Student: The target is a DUF4189 domain-containing protein from Mycobacterium.

Target sequence: MTTTFRRRASLAVAGLATAAALTGVFSPRAVAIGNGPLPELPIPPPIRYGAIAVAPDSAAAKTRNHRTRASAESAALKKCGVTGCTVLSSFTQCGAVAHDGITLQGGTGPTRAAAEDDALTRLGGGRIITWACN

Starting minibinder: DKKRMAREIITKILKNIDSGTTLEDLSQKGNTLNVRFRFEGSTYFLRYTIESEDEADIEVSSKDASEENVEYFADNLVNYAPYLALLIKILQ

Structure prediction before any mutation:
């Protein structure tokens, strides 16, 4: 059985990452010049995973910096520790959970603010009860 | 030459994601880059396609690797999308 993951990636960024990636360290001239060692690539850090699990009474458990999504989620559920705990946010950057007194809603984003906004937008209001970033 | 340079760059990308990776093959046709690499006894295929000036598609697959590892490589390669676009330009 073949396992496949597809991802959409943006090539348009607010100037910084594109300029650095295309003009500096990945320059064909820098790689191809002379007999010296190849320059170090400007490397994004390896992806890490985190998760937020919430108990039925709204108590939250959070995990960060796991090598796999499954490990982050499993550890969050274990830390949450009660029947009925659910993973509401599973994230590579930041996650958050919102509550409006009735419904819990998770969100994710590249920053704390973005993850919190995502949770609030999906819920349609409420307040943030917890957040975490890797 | 161009193909050697592209192989060096993709090898660095894969090693930066995990030092246990080994490049097996690299080819390009139009706006699509195809990479075959190994990690921990399994074979992985990356298909990277430029969809527009602003967007690329990344597909990572394997017949013999764990789902978690395939996802890991797919998620990491997203952060390298501009570099993969550079490889296509080098090979054209």
């Amino acid at each position: 059985m073949t396992t496949t993951f597809r991802r959409r990636a943006s090539l348009a960024v607010a100037g910084l990452a594109t300029a650095a990636a295309l003009t500096g360290v990945f320059s064909p001239r820098a790689v191809a010049i002379g007999n010296g060692p190849l320059p170090e690539l400007p490397i994004p850090p390896p992806i890490r995973y985190g998760a937020i699990a919430v108990a039925p009474d709204s108590a939250a458990a959070k995990t960060r910096n796991h090598r796999t999504r499954a490990s982050a989620e499993s550890a969050a559920l274990k830390k949450c520790g009660v029947t009925g705990c659910t993973v509401l946010s599973s994230f590579t950057q930041c996650g958050a959970v919102a509550h409006d007194g009735i419904t819990l809603q998770g969100g994710t984003g590249p920053t704390r603010a973005a993850a919190e906004d995502d949770a609030l937008t999906r819920l349609g209001g409420g307040r943030i009860i917890t957040w975490a970033c890797n | 030459d161009k193909k050697r340079m592209a192989r060096e760059i993709i090898t660095k990308i894969l090693k930066n994601i995990d030092s246990g990776t080994t490049l097996e093959d690299l080819s390009q046709k139009g706006n699509t880059l195809n990479v075959r690499f190994r990690f921990e006894g399994s074979t992985y295929f990356l298909r990277y396609t430029i969809e527009s000036e602003d967007e690329a598609d990344i597909e990572v697959s394997s017949k013999d690797a764990s789902e978690e590892n395939v996802e890991y490589f797919a998620d990491n390669l997203v952060n390298y999308a501009p570099y993969l676009a550079l490889l296509i330009k080098i090979l054209q």

Tutor: All structures and binding effects here are computed predictions rather than laboratory measurements.

Student: The first step is A65->S + Y72->A + N76->F. Binder A65 grazes target T3, Y72 rests against target R67, and N76 contacts target I47 and hydrogen-bonds to its backbone. Is the variant predicted to at least match the start, our reference?

Tutor: No, it falls short. No reliable bound arrangement emerges. Removing the tyrosine ring or asparagine's hydrogen bond could be responsible, but the swaps aren't tested separately.

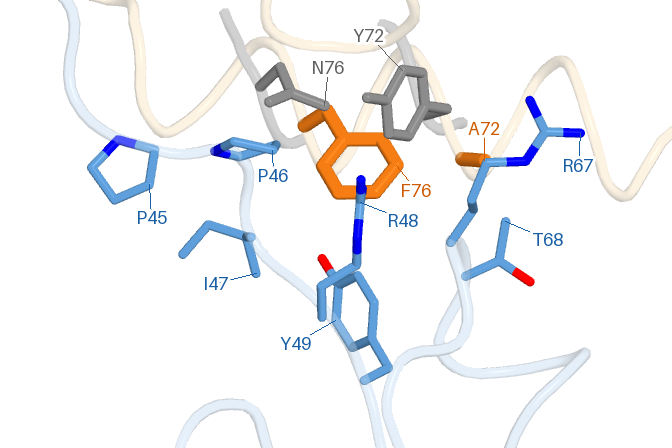
N76->F and Y72->A near target I47, Y49 and R67, with old side chains gray, new ones orange and target residues blue. These views use one predicted model apiece and draw its polar contacts as dashes; some don't hold up in repeat predictions, and the text doesn't count them.

Student: In the binder's second helix, A74 only brushes target F5 and R7. Would A74->I be expected to hold the target more firmly?

Tutor: No, about as firmly as before. Isoleucine presses against target F5, R6 and R7, but binder E71 loses its salt bridge to R7, and binder E55 its packing against target R8. The changes may cancel.

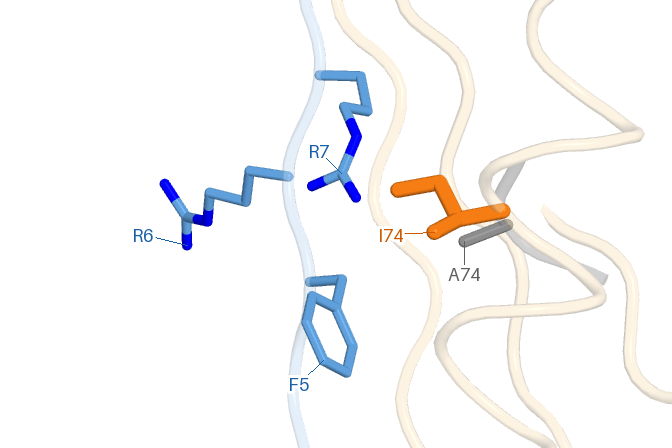
A74->I beside target F5, R6 and R7.

Student: Nearby, binder D75 forms salt bridges with target R7 and R69, hydrogen-bonds to Y49, and lies against I47 and Y49. Does D75->V improve the binder?

Tutor: It appears not; predicted binding worsens, and the complex becomes uncertain. Valine offers neither charge nor side-chain hydrogen bonds, so it probably leaves those arginines and the tyrosine without a partner.

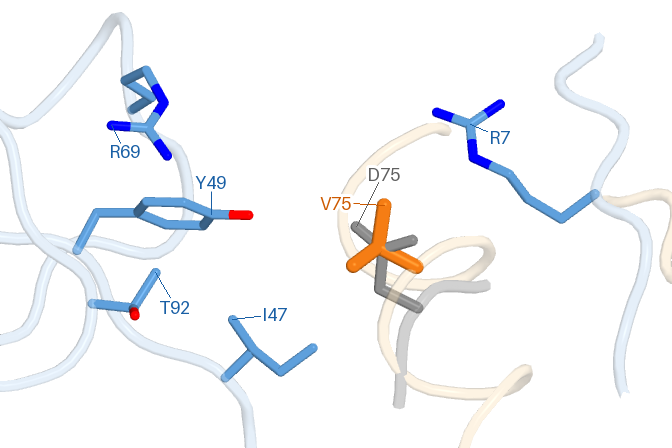
D75->V among target R7, I47, Y49 and R69.

Student: Binder K63, in a loop, skims target M1 and T2. Is modelled binding stronger or weaker with K63->F?

Tutor: Neither; about equal. The ring settles against target T2, but a contact at the chain's tip probably buries little surface.

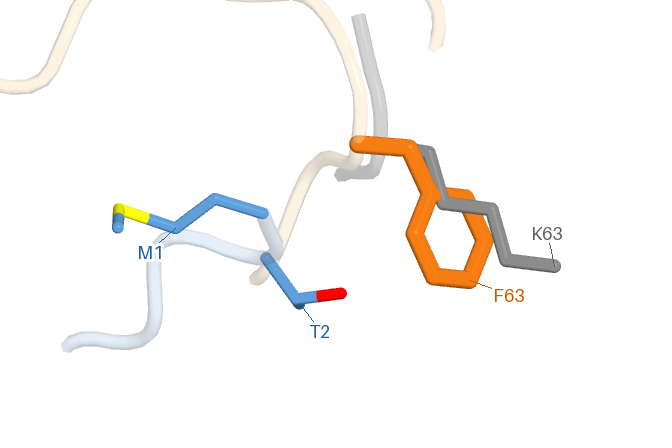
K63->F near target M1 and T2.

Student: Next is M5->E + I9->L + D54->R. Binder M5 and I9, in the first helix, have no lasting target contacts; loop residue D54 makes a backbone hydrogen bond with target L11 and touches A12. Tighter or looser?

Tutor: Neither, really, in the prediction. Binder L9 and Y83 now meet target L38, while E5 stays clear. R54 loses the A12 contact but keeps the backbone bond, which may explain why reversing its charge is tolerated.

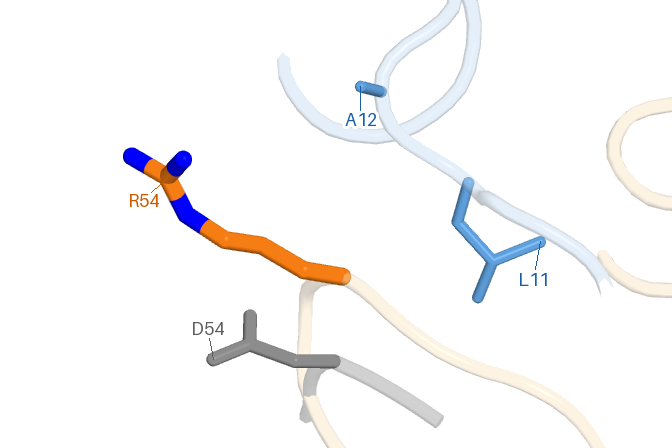
D54->R beside target L11 and A12.

Student: Binder V60, on the fourth strand, pairs with target F5's backbone, E68 lies against target T68 and A70, and D75 bridges the target arginines. How does V60->L + E68->I + D75->I alter recognition?

Tutor: Predicted recognition worsens greatly, leaving no dependable placement on the target. Losing D75 is a plausible cause, since valine there hurts by itself, though the other swaps may contribute.

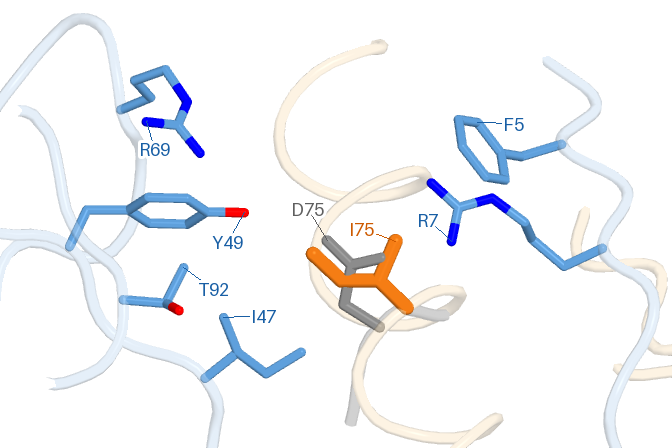
D75->I among target R7, Y49 and R69.

Student: Now F39->H + I58->V + P82->K. Binder F39, on the second strand, grazes target R67, I58 pairs with target R7's backbone, and P82, in the second helix, brushes target L11 and L22. Does this at least match the reference?

Tutor: Yes, it is predicted to far surpass it, and becomes the new reference. Binder K82 lies against target L11, G15 and L16, V58 keeps the backbone bond, H39 makes no lasting contact, and E68 leaves target A70. Lysine's long hydrocarbon stem may suit those leucines, and removing proline may steady the helix, but no single swap can take the credit.

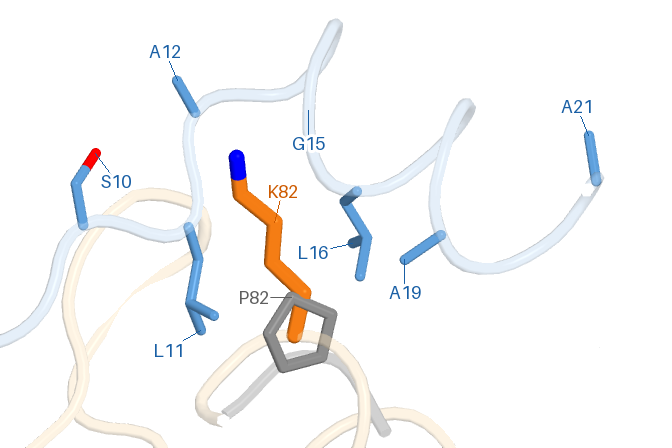
P82->K near target L11, G15 and L16.

Student: Binder N79 sits against target P44. Would N79->V give a firmer predicted hold?

Tutor: No, a much less firm one. Valine touches target P44 and I47, binder E68 regains target A70, and binder K82 trades its contact with target G15 for a hydrogen bond to A12's backbone. However, binder Y83 loses its bond to target P42's backbone. Perhaps branched valine sits poorly in this helix and disturbs its neighbours.

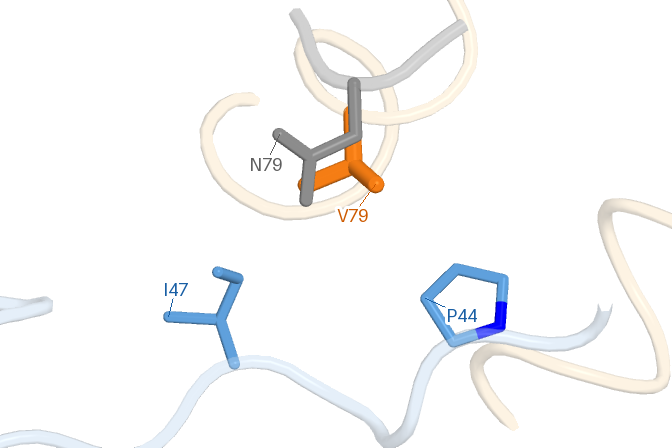
N79->V beside target P44 and I47.

Student: In this reference, binder Y72 only skims target P46 through Y49, and R67. Is Y72->M an improvement?

Tutor: It appears so; predicted binding improves, and this becomes the reference. Methionine lightly touches target Y49, R67 and T68. Binder D54 and E68 pick up target A12 and A70 respectively, while D75 loses target I47. A flexible side chain may let its neighbours settle better, though its own contacts explain little.

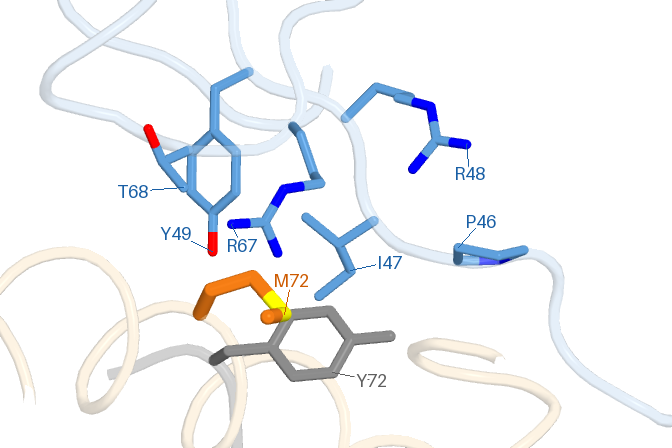
Y72->M near target Y49, R67 and T68.

Student: Binder L87, late in the second helix, has no regular contact with the target. Stronger or weaker with L87->I?

Tutor: Neither; the prediction is about equal. Isoleucine also stays off the target, as one might expect for a conservative swap away from the interface.

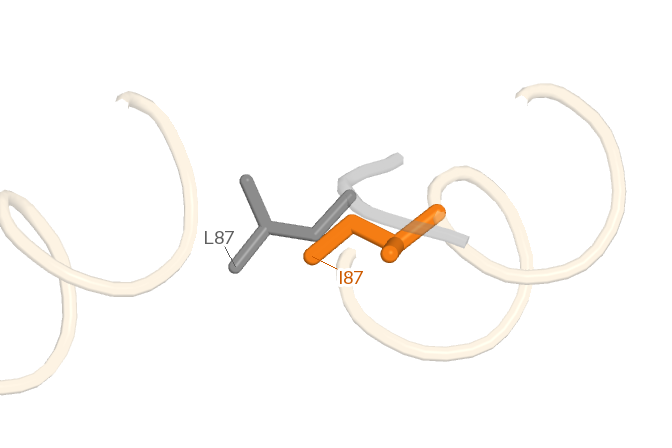
L87->I, with no target residue close enough to draw.

Student: Consider V60->I + N76->L + K82->V. Binder V60 pairs with target F5, N76 hydrogen-bonds to target I47's backbone, and K82 rests on target L11. Tighter or looser?

Tutor: Much looser, as modelled, and the binder shifts position. I60 keeps its backbone bond. L76 touches target I47 and Y49 but cannot make asparagine's hydrogen bond, and V82 merely brushes target L11, T18 and L22. Binder A74 gains target F5, while E68 loses target T68 and A70. The missing bond and the shorter reach at 82 are both plausible causes.

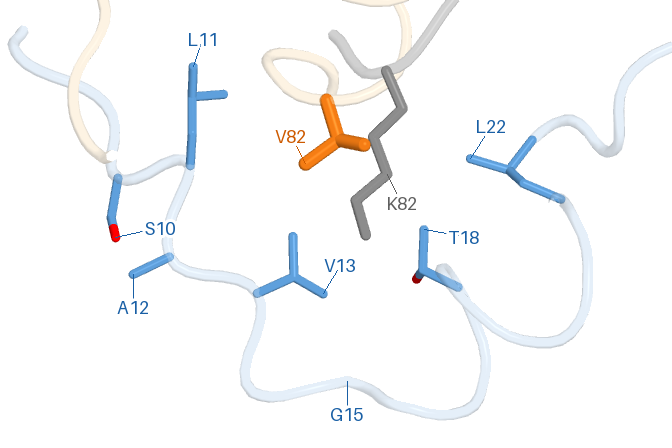
K82->V near target L11, T18 and L22.

Student: Binder Y48, on the third strand, grazes target L11, D54 bonds to L11's backbone and touches A12, and E55 forms a salt bridge with target R8. What does Y48->L + D54->N + E55->I do to recognition?

Tutor: Predicted recognition is essentially unchanged. Binder L48 drifts clear, N54 retains only the backbone bond, I55 skims target R8, A9 and L11, and A85 gains L11. The R8 salt bridge seems dispensable, at least in this combination.

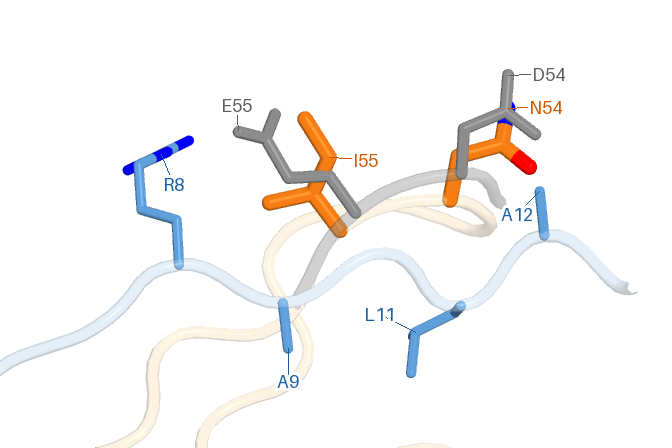
D54->N and E55->I along target R8, A9, L11 and A12.

Student: Take binder Y48 alone, with its light touch on target L11. Does Y48->F at least equal the reference?

Tutor: Yes, it is predicted to match it, though the reference stays. Phenylalanine grazes L11 too, so the hydroxyl seems unimportant. Binder K82 bonds to target A12's backbone and A85 meets L11, without evident benefit.

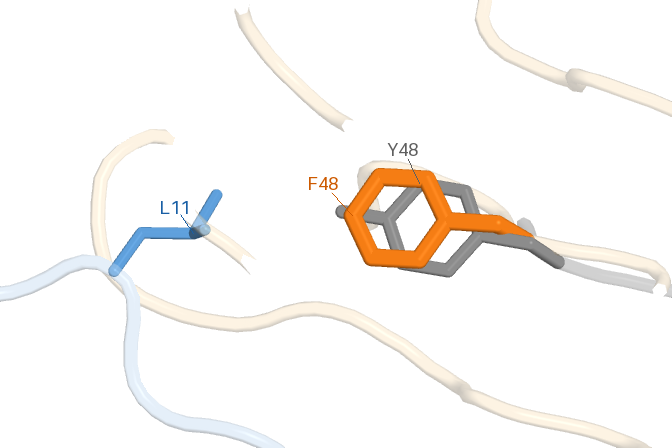
Y48->F beside target L11.

Student: Binder E59 lies against target T4 and R6, E71 touches target F5 and forms salt bridges with R7 and R69, and M72 brushes target Y49, R67 and T68. Would E59->Y + E71->R + M72->R hold more firmly?

Tutor: No, the computed hold is far less firm. Binder Y59 keeps only target R6. Binder R71 still touches F5 but sits near target R7, and R72 near target R67, so repulsion between positive charges is a likely cause. Binder E68 and D75 also lose their hydrogen bonds to target T68 and Y49.

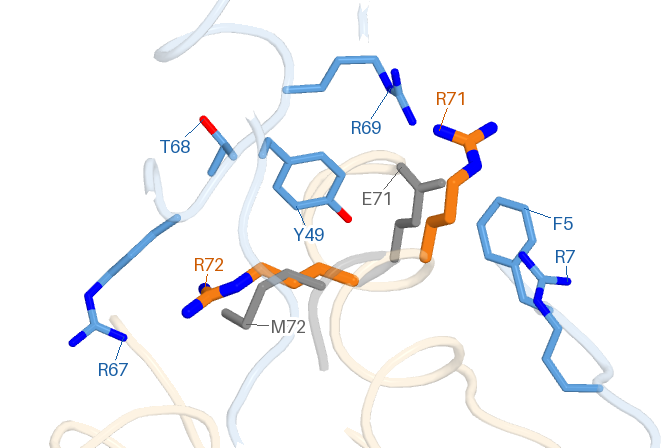
E71->R and M72->R near target F5, R7, R67 and R69.

Student: Binder K12, in the first helix, has no steady partner on the target in this reference. Does K12->M help?

Tutor: It appears not; predicted binding hardly changes. Methionine reaches target L38, and binder K82 bonds to target A12's backbone, while binder D54 loses A12. As with leucine at binder position 9, touching L38 seems to offer little.

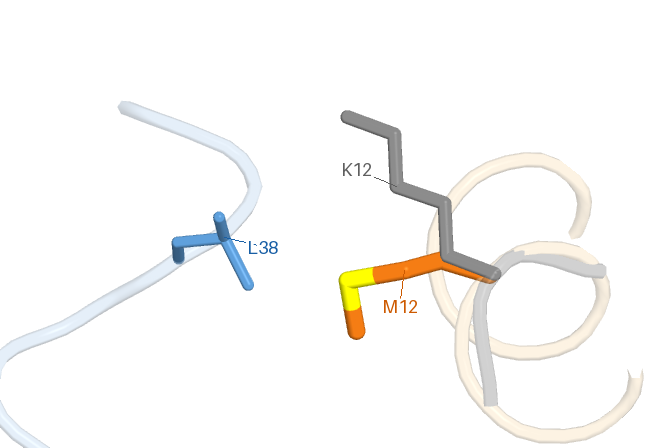
K12->M beside target L38.

Student: What about E59->K + M72->S + N76->D? Binder E59 contacts target T4 and R6, M72 skims target Y49, R67 and T68, and N76 bonds to target I47's backbone. Stronger or weaker?

Tutor: Much weaker by prediction, with no trustworthy binding arrangement. Lysine may repel target R6, serine offers less surface, and aspartate lacks asparagine's hydrogen-bond donor. Their shares can't be separated.

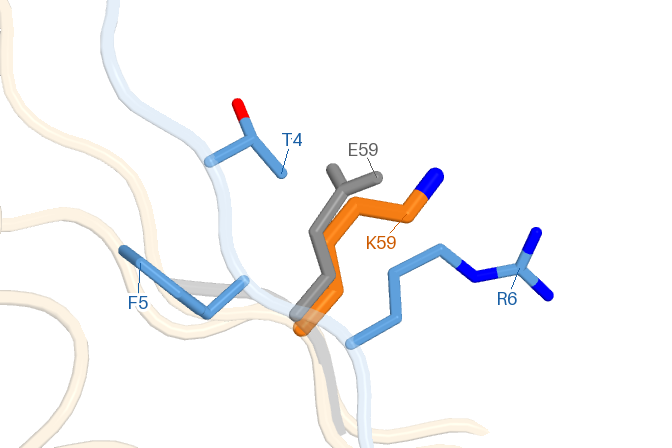
E59->K beside target T4, F5 and R6.

Student: Which design comes out best overall?

Tutor: The one carrying F39->H + I58->V + P82->K and then Y72->M. Its predicted binding is far better than the start's, and its modelled interface is confident.

Final sequence: DKKRMAREIITKILKNIDSGTTLEDLSQKGNTLNVRFRHEGSTYFLRYTIESEDEADVEVSSKDASEENVEMFADNLVNYAKYLALLIKILQ

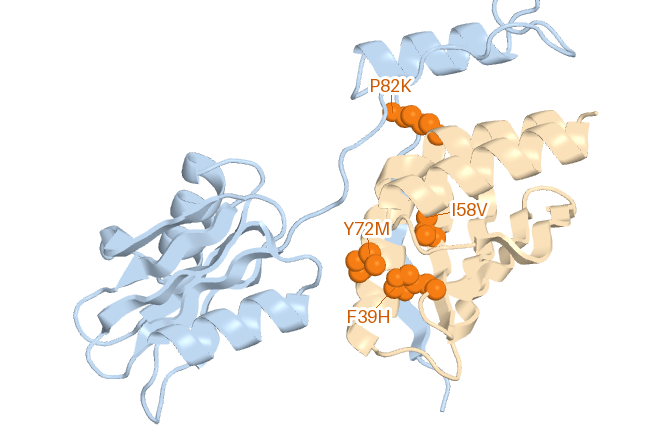
The final complex, with the target pale blue, the binder pale orange and side chains that differ from the start as orange spheres.

Student: So what does this target want from a binder?

Tutor: The predictions favor a strand that pairs backbone to backbone with target T3 through L11, using binder positions 54, 56, 58, 60 and 62. Beside it, they favor a helix with acidic side chains at 71 and 75 facing target R7 and R69, with D75 also bonding to Y49.

Along that helix, they favor flexible methionine over tyrosine at 72, asparagine over valine at 79, and Y80 and Y83 bonding to the target's backbone around L41 to P44. Asparagine at 76, bonding to target I47, and lysine at 82, against target L11, also look worth keeping, though both are only changed alongside other positions.

They disfavor hydrophobic replacements for D75 and, judging from combined swaps, positive charges at binder 59, 71 and 72, near the target's arginines. Extra hydrophobic contact with target T2 or L38 brings no clear predicted gain.